# Designing a minibinder against a DUF6455 domain protein

A phenylalanine on a helix, with a glutamate beside it and an arginine one turn along, marks this site on a DUF6455 domain-containing protein from Rhodobacterales. The binder is a helical protein of 75 residues.

Target sequence: MTLATSAYTAPLGNPALHFELTRLAAANMGVCMSTAMASGALGVKDHADMITRCRSCPFAQACMEALAEGQVPAECGNRSLLYGLAG

Starting binder sequence: MKEELLKEMDSLIEIGEELLEKHKNRPSKQEMIKEHIERVEEMKAYLKNIDASDEDVEEFIEMVKEVKESLKKLA

All structures and binding effects here are computed, not measured, and may be mistaken.

The binder meets the site with its second and third helices. Each mutant is made from the best design so far, called the reference, and is compared with it. At first, the reference is the starting binder. Edits always refer to binder residues.

## Mutant 1: R39L, E42H and M43F

R39L, E42H and M43F versus the reference: predicted binding is far weaker. All three positions lie on helix 2. In the reference, R39 forms a salt bridge with target E20, and M43 rests against target F19. E42 pairs with target R23 and hydrogen-bonds to the backbone of target M33 and S34.

The mutant yields no reliable model of the complex. Removing both charges while adding bulk beside target F19 could explain this, but the edits cannot be judged separately here.

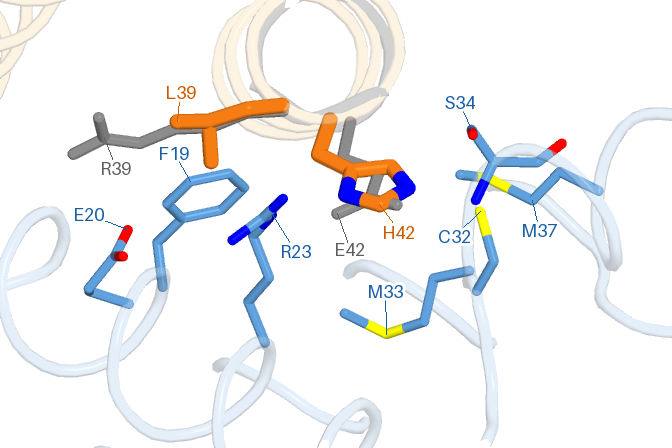
E42H and R39L are overlaid on the reference pose near target F19, E20, R23, M33 and S34, with old side chains gray, new ones orange and target residues blue. Throughout, dashed lines are the polar contacts of just the one model drawn; the text counts only contacts that most of the models share.

## Mutant 2: R39L

Following R39L alone, the binder is predicted to bind the target far more weakly. Arginine lies along target R23, despite their like charges, and reaches target E20. Leucine is shorter and offers that carboxylate neither a charge nor a hydrogen bond. No dependable pose emerges, which suggests that the pairing with target E20 outweighs any repulsion from target R23.

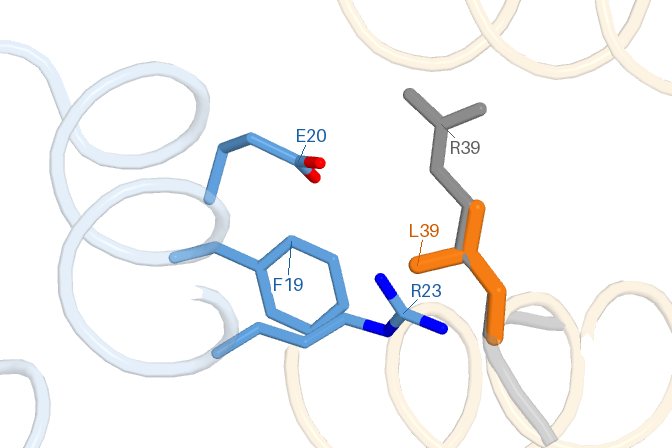
R39L is overlaid on the reference pose beside target F19, E20 and R23.

## Mutant 3: I50D

For I50D, in the loop after helix 2, the predicted consequence is that binding worsens. Isoleucine only grazes target P15, and aspartate keeps no stable contact with the target.

The interface shifts elsewhere. E35 and E42 lose backbone hydrogen bonds involving target R23 and M33, respectively, and F60 leaves target A16. New contacts from E42, Y46 and N49 to target H47, T52 and A48 evidently do not compensate. Isoleucine may help seat the loop in a way that a charged residue cannot.

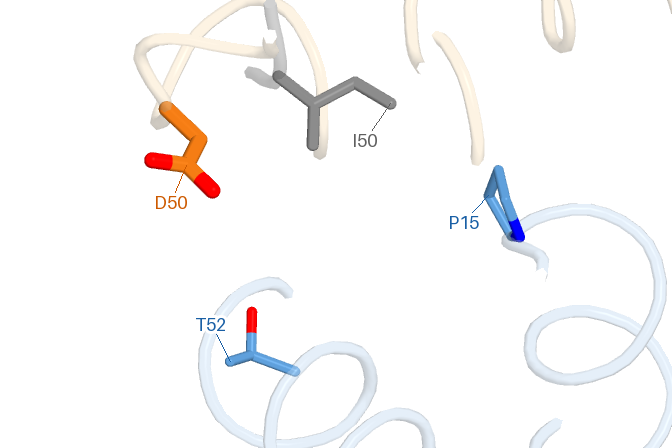
I50D is shown with target P15 and T52.

## Mutant 4: F60Y

Here F60Y, on helix 3, is examined. Predicted binding is greatly diminished by it. Phenylalanine fits against a nonpolar patch made of target P15, A16 and F19, whereas the tyrosine mutant cannot be placed with any certainty. Tyrosine adds only a hydroxyl, but that group needs room and a hydrogen-bonding partner, and this patch may supply neither.

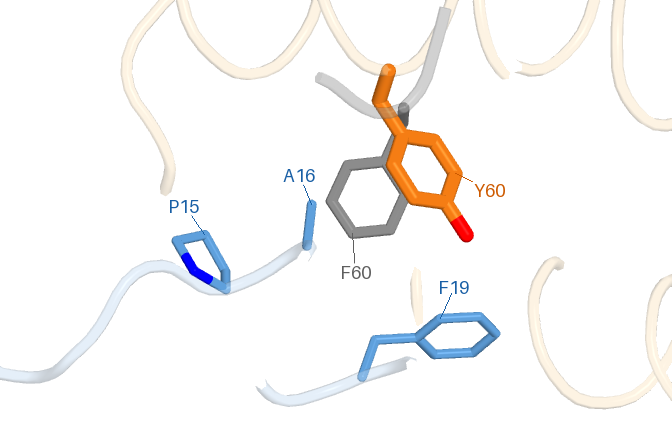
F60Y is overlaid on the reference pose against target P15, A16 and F19.

## Mutant 5: E38W, R39M and A45P

The predicted result of E38W, R39M and A45P is a large loss of binding. In the reference, E38 touches target C32, R39 pairs with target E20, and A45 meets target M37. The mutant has no trustworthy bound structure. Tryptophan may crowd the interface, methionine cannot form the salt bridge, and proline tends to disrupt a helix, so any of them could contribute.

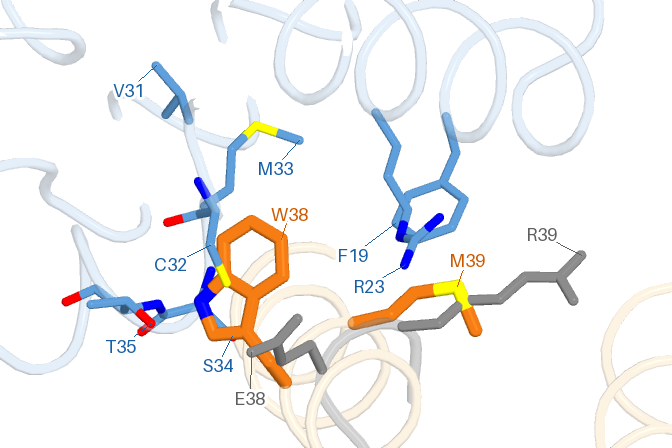
R39M and E38W are overlaid on the reference pose near target F19, R23, C32 and S34.

## Mutant 6: Y46V

For binding to the target, Y46V is predicted to be harmful. The tyrosine on helix 2 spans target P15, F19, A48 and I51. With valine, the binder adopts a different pose, in which position 46 touches target S34, M37 and A38 instead. A small branched side chain probably cannot cover the surface that the ring does, leaving less to hold the original arrangement.

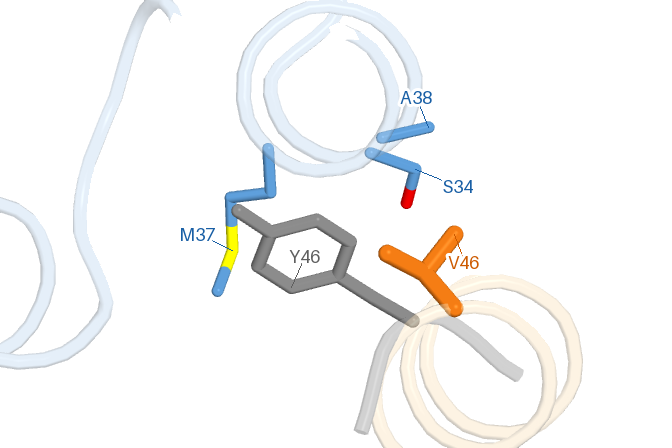
Y46V is shown near target S34, M37 and A38, with the old binder overlaid on the new pose.

## Mutant 7: M43K

M43K versus the reference: weaker, by prediction. Lysine still lies against target F19, as methionine does, but it brings a charge to a hydrophobic contact, which may unsettle helix 2. E38 leaves target C32, and the backbone hydrogen bonds linking E35 to target R23 and E42 to target M33 disappear. Gains elsewhere, including a salt bridge from D56 to target R55, appear insufficient.

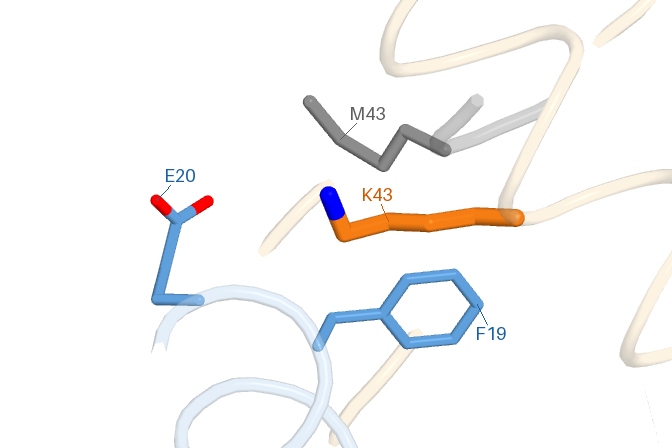
M43K is shown beside target F19 and E20.

## Mutant 8: E42D, M43D and A45E

Following E42D, M43D and A45E, the binder is expected to bind far more weakly. No reliable pose is found. Aspartate keeps the charge of E42 but may be too short to reach both target R23 and the backbone of target M33 and S34. The other edits put carboxylates where nonpolar side chains meet target F19 and M37. The share of each edit in the loss is unknown.

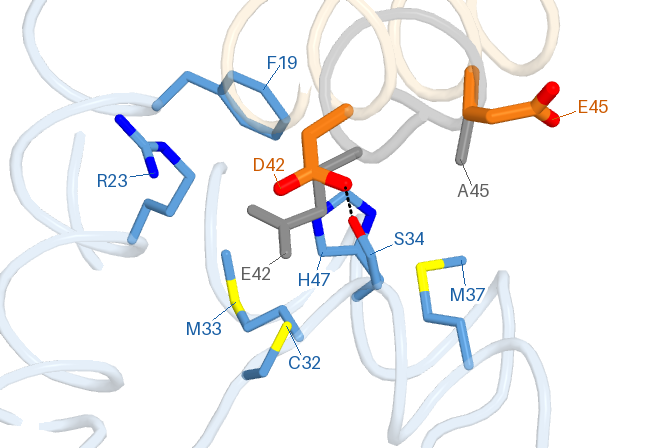
E42D and A45E are shown with target F19, R23, M33, S34 and M37.

## Mutant 9: E42D, Y46M and F60E

With E42D, Y46M and F60E, modelled binding worsens sharply. Position 42 is shortened, and both aromatic rings that meet target P15 and F19 in the reference are removed, one in favor of a charge. The bound arrangement becomes too uncertain to interpret. Lost hydrophobic contact and lost reach toward target R23 are both plausible causes.

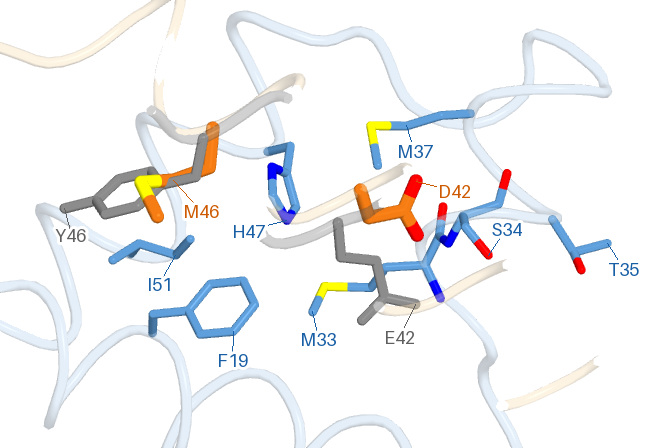
Y46M and E42D are overlaid on the reference pose near target F19, M33, S34, H47 and I51.

## Mutant 10: A52L

Here A52L, in the loop leading to helix 3, is examined. Predicted binding is enhanced by it. Alanine makes no lasting contact with the target, while leucine reaches target P15. The proline ring presents a nonpolar surface, and covering more of it probably accounts for the gain. A52L is carried forward, and this mutant becomes the reference.

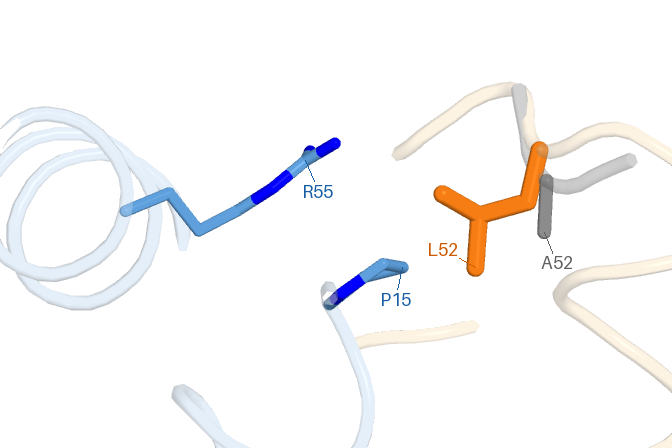
A52L is shown with target P15 and R55.

## Mutant 11: R39N

The prediction for R39N is a large loss of binding. In the new reference, R39 still pairs with target E20 and lies along target R23. The asparagine mutant gives no credible pose. Asparagine can donate hydrogen bonds, but it is short and neutral, so polarity alone does not seem to be enough here.

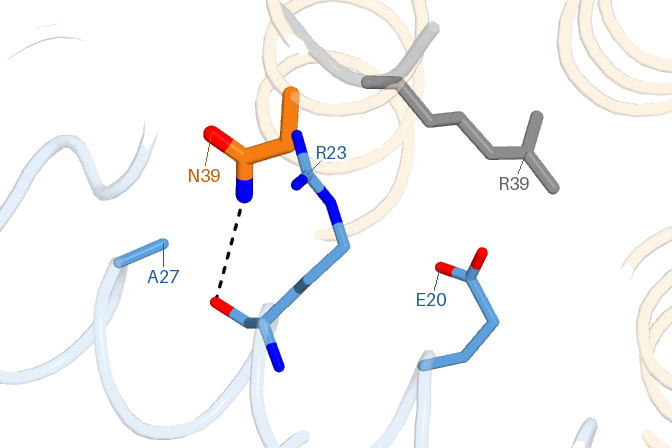
R39N is shown with target E20, R23 and A27.

## Mutant 12: R39L

For binding to the target, R39L on the new reference is predicted to be very harmful. As in mutant 2, the complex cannot be modelled reliably. The added contact from L52 apparently cannot make up for removing the side chain that reaches target E20.

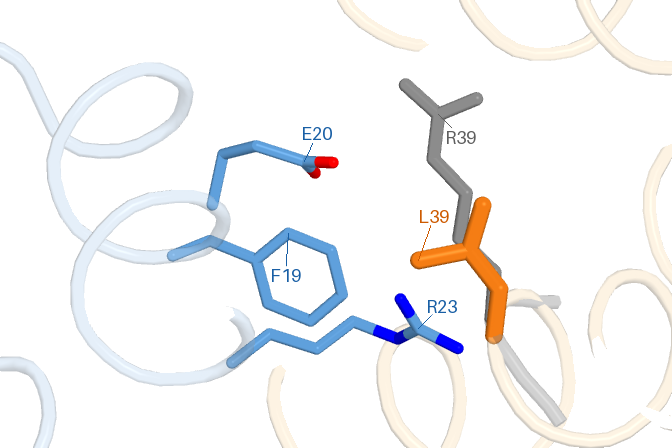
R39L is overlaid on the reference pose near target F19, E20 and R23.

## Mutant 13: E38D, R39K and D56E

E38D, R39K and D56E versus the reference: roughly equivalent in predicted binding. Each edit preserves charge. K39 retains the salt bridge to target E20 and lies against target F19 and R23. D38 keeps the contact with target C32 and adds a hydrogen bond to target S34. On helix 3, E56 stays against target P15 and gains a salt bridge to target R55.

Elsewhere, M63 gains contact with target A16 as E59 loses it. Lysine seems tolerable in this combination, although gains and losses could be cancelling. The reference is unchanged.

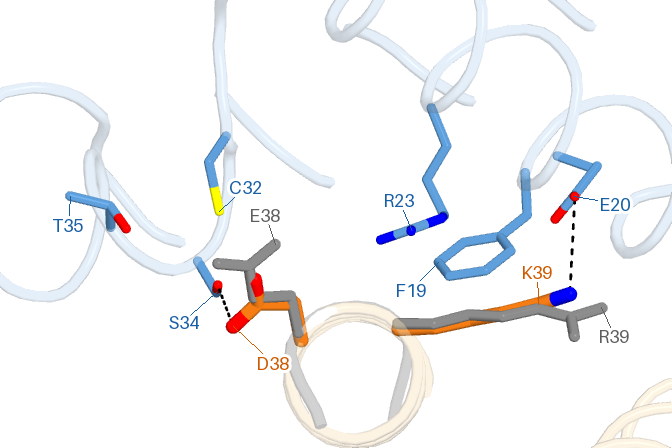
R39K and E38D are shown with target F19, E20, R23, C32 and S34.

## Mutant 14: E38D, N49M and D56E

Following E38D, N49M and D56E, the binder is predicted to bind more strongly. At the end of helix 2, N49 touches only target V44, whereas methionine extends across target V44, K45 and A48. D38 adds target S34 to its contact with target C32, and E56 remains against target P15. Y46 also gains a hydrogen bond to target R55.

The flexible, nonpolar methionine is a plausible source of the gain. However, mutant 13 differs at position 39 as well, so the comparison does not isolate N49M. All three edits are carried into the new reference.

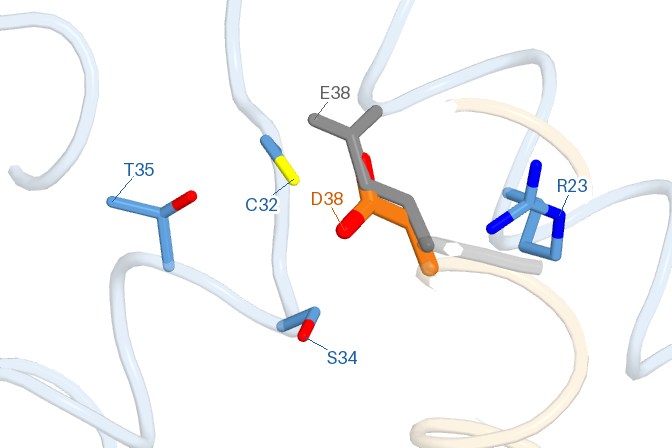
E38D is shown with target R23, C32, S34 and T35.

## Mutant 15: E4R

With E4R, predicted binding holds about steady. The position lies on helix 1, and neither glutamate nor arginine makes a persistent contact with the target. The charge reversal is probably too remote to matter, and the edit is not kept.

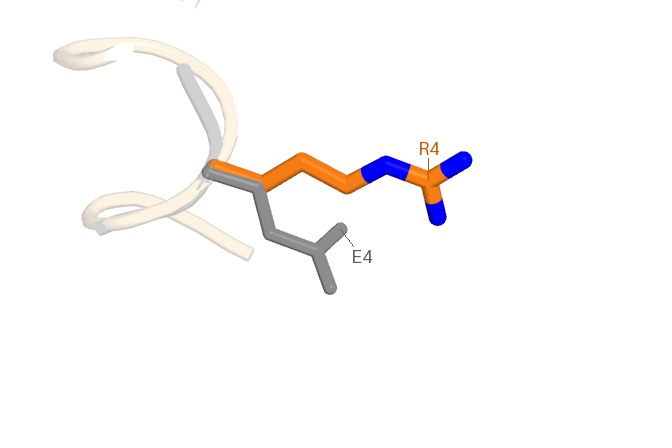
E4R is shown, with no target residue close enough to draw.

## Mutant 16: V40A

Here V40A, on helix 2, is examined. Computed binding is diminished by it. Neither side chain engages the target, and the only contact lost is between D38 and target S34. The contacts do not fully explain the result. Valine may support the binder's own packing and so help position the helix.

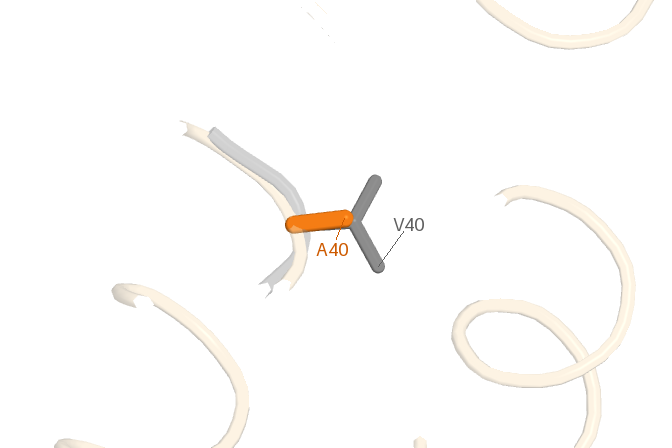
V40A is shown, with no target residue near enough to appear.

## Mutant 17: R39W

The predicted result of R39W is a loss of binding. Tryptophan maintains contact with target F19 and R23, and a hydrogen bond replaces the salt bridge to target E20. Y46 and M63 gain contacts with target F19 and A16, respectively. However, E35 loses its salt bridge to target R23, and Y46 its hydrogen bond to target R55.

The loss is milder than with leucine or asparagine on earlier references. A large hydrogen-bond donor may partly stand in for a long, positive side chain.

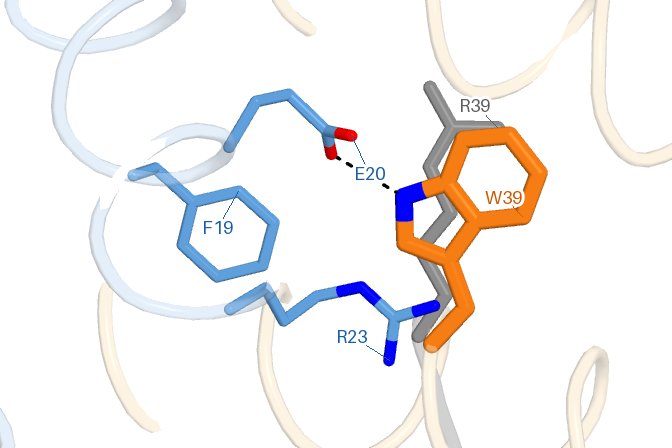
R39W is shown with target F19, E20 and R23.

## What the target favors

The best design is mutant 14, which carries E38D, N49M, A52L and D56E. Its interface is modelled with confidence, and it is predicted to bind far better than the starting binder.

Final binder sequence: MKEELLKEMDSLIEIGEELLEKHKNRPSKQEMIKEHIDRVEEMKAYLKMIDLSDEEVEEFIEMVKEVKESLKKLA

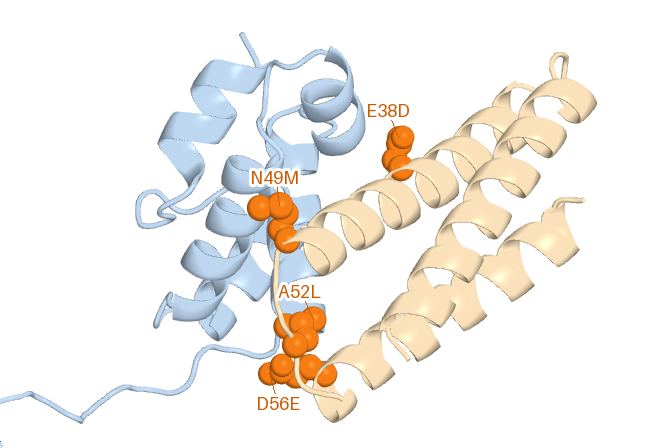
The final complex is shown with the target pale blue, the binder pale orange and the side chains that differ from the start as orange spheres.

The predictions favor nonpolar cover around target P15 and F19, supplied by phenylalanine at binder position 60, methionine at 43 and leucine at 52. They favor tyrosine over valine at 46, facing target A48, I51 and R55. Methionine at 49 appears to suit the surface around target V44 and A48, though it is tested only together with D38 and E56.

Beside this cover, the predictions favor complementary charges with enough reach. Binder position 39 does best with arginine, or possibly lysine, directed at target E20. Glutamate at 42 links target R23 to the backbone of target M33 and S34, although no mutant tests that position alone.

The changes to avoid, by these predictions, are a neutral residue at 39, a hydroxyl on the ring at 60, lysine at 43 and a small side chain at 46. They also favor keeping the binder's V40 and I50, which seem to support the interface while making little or no contact with the target.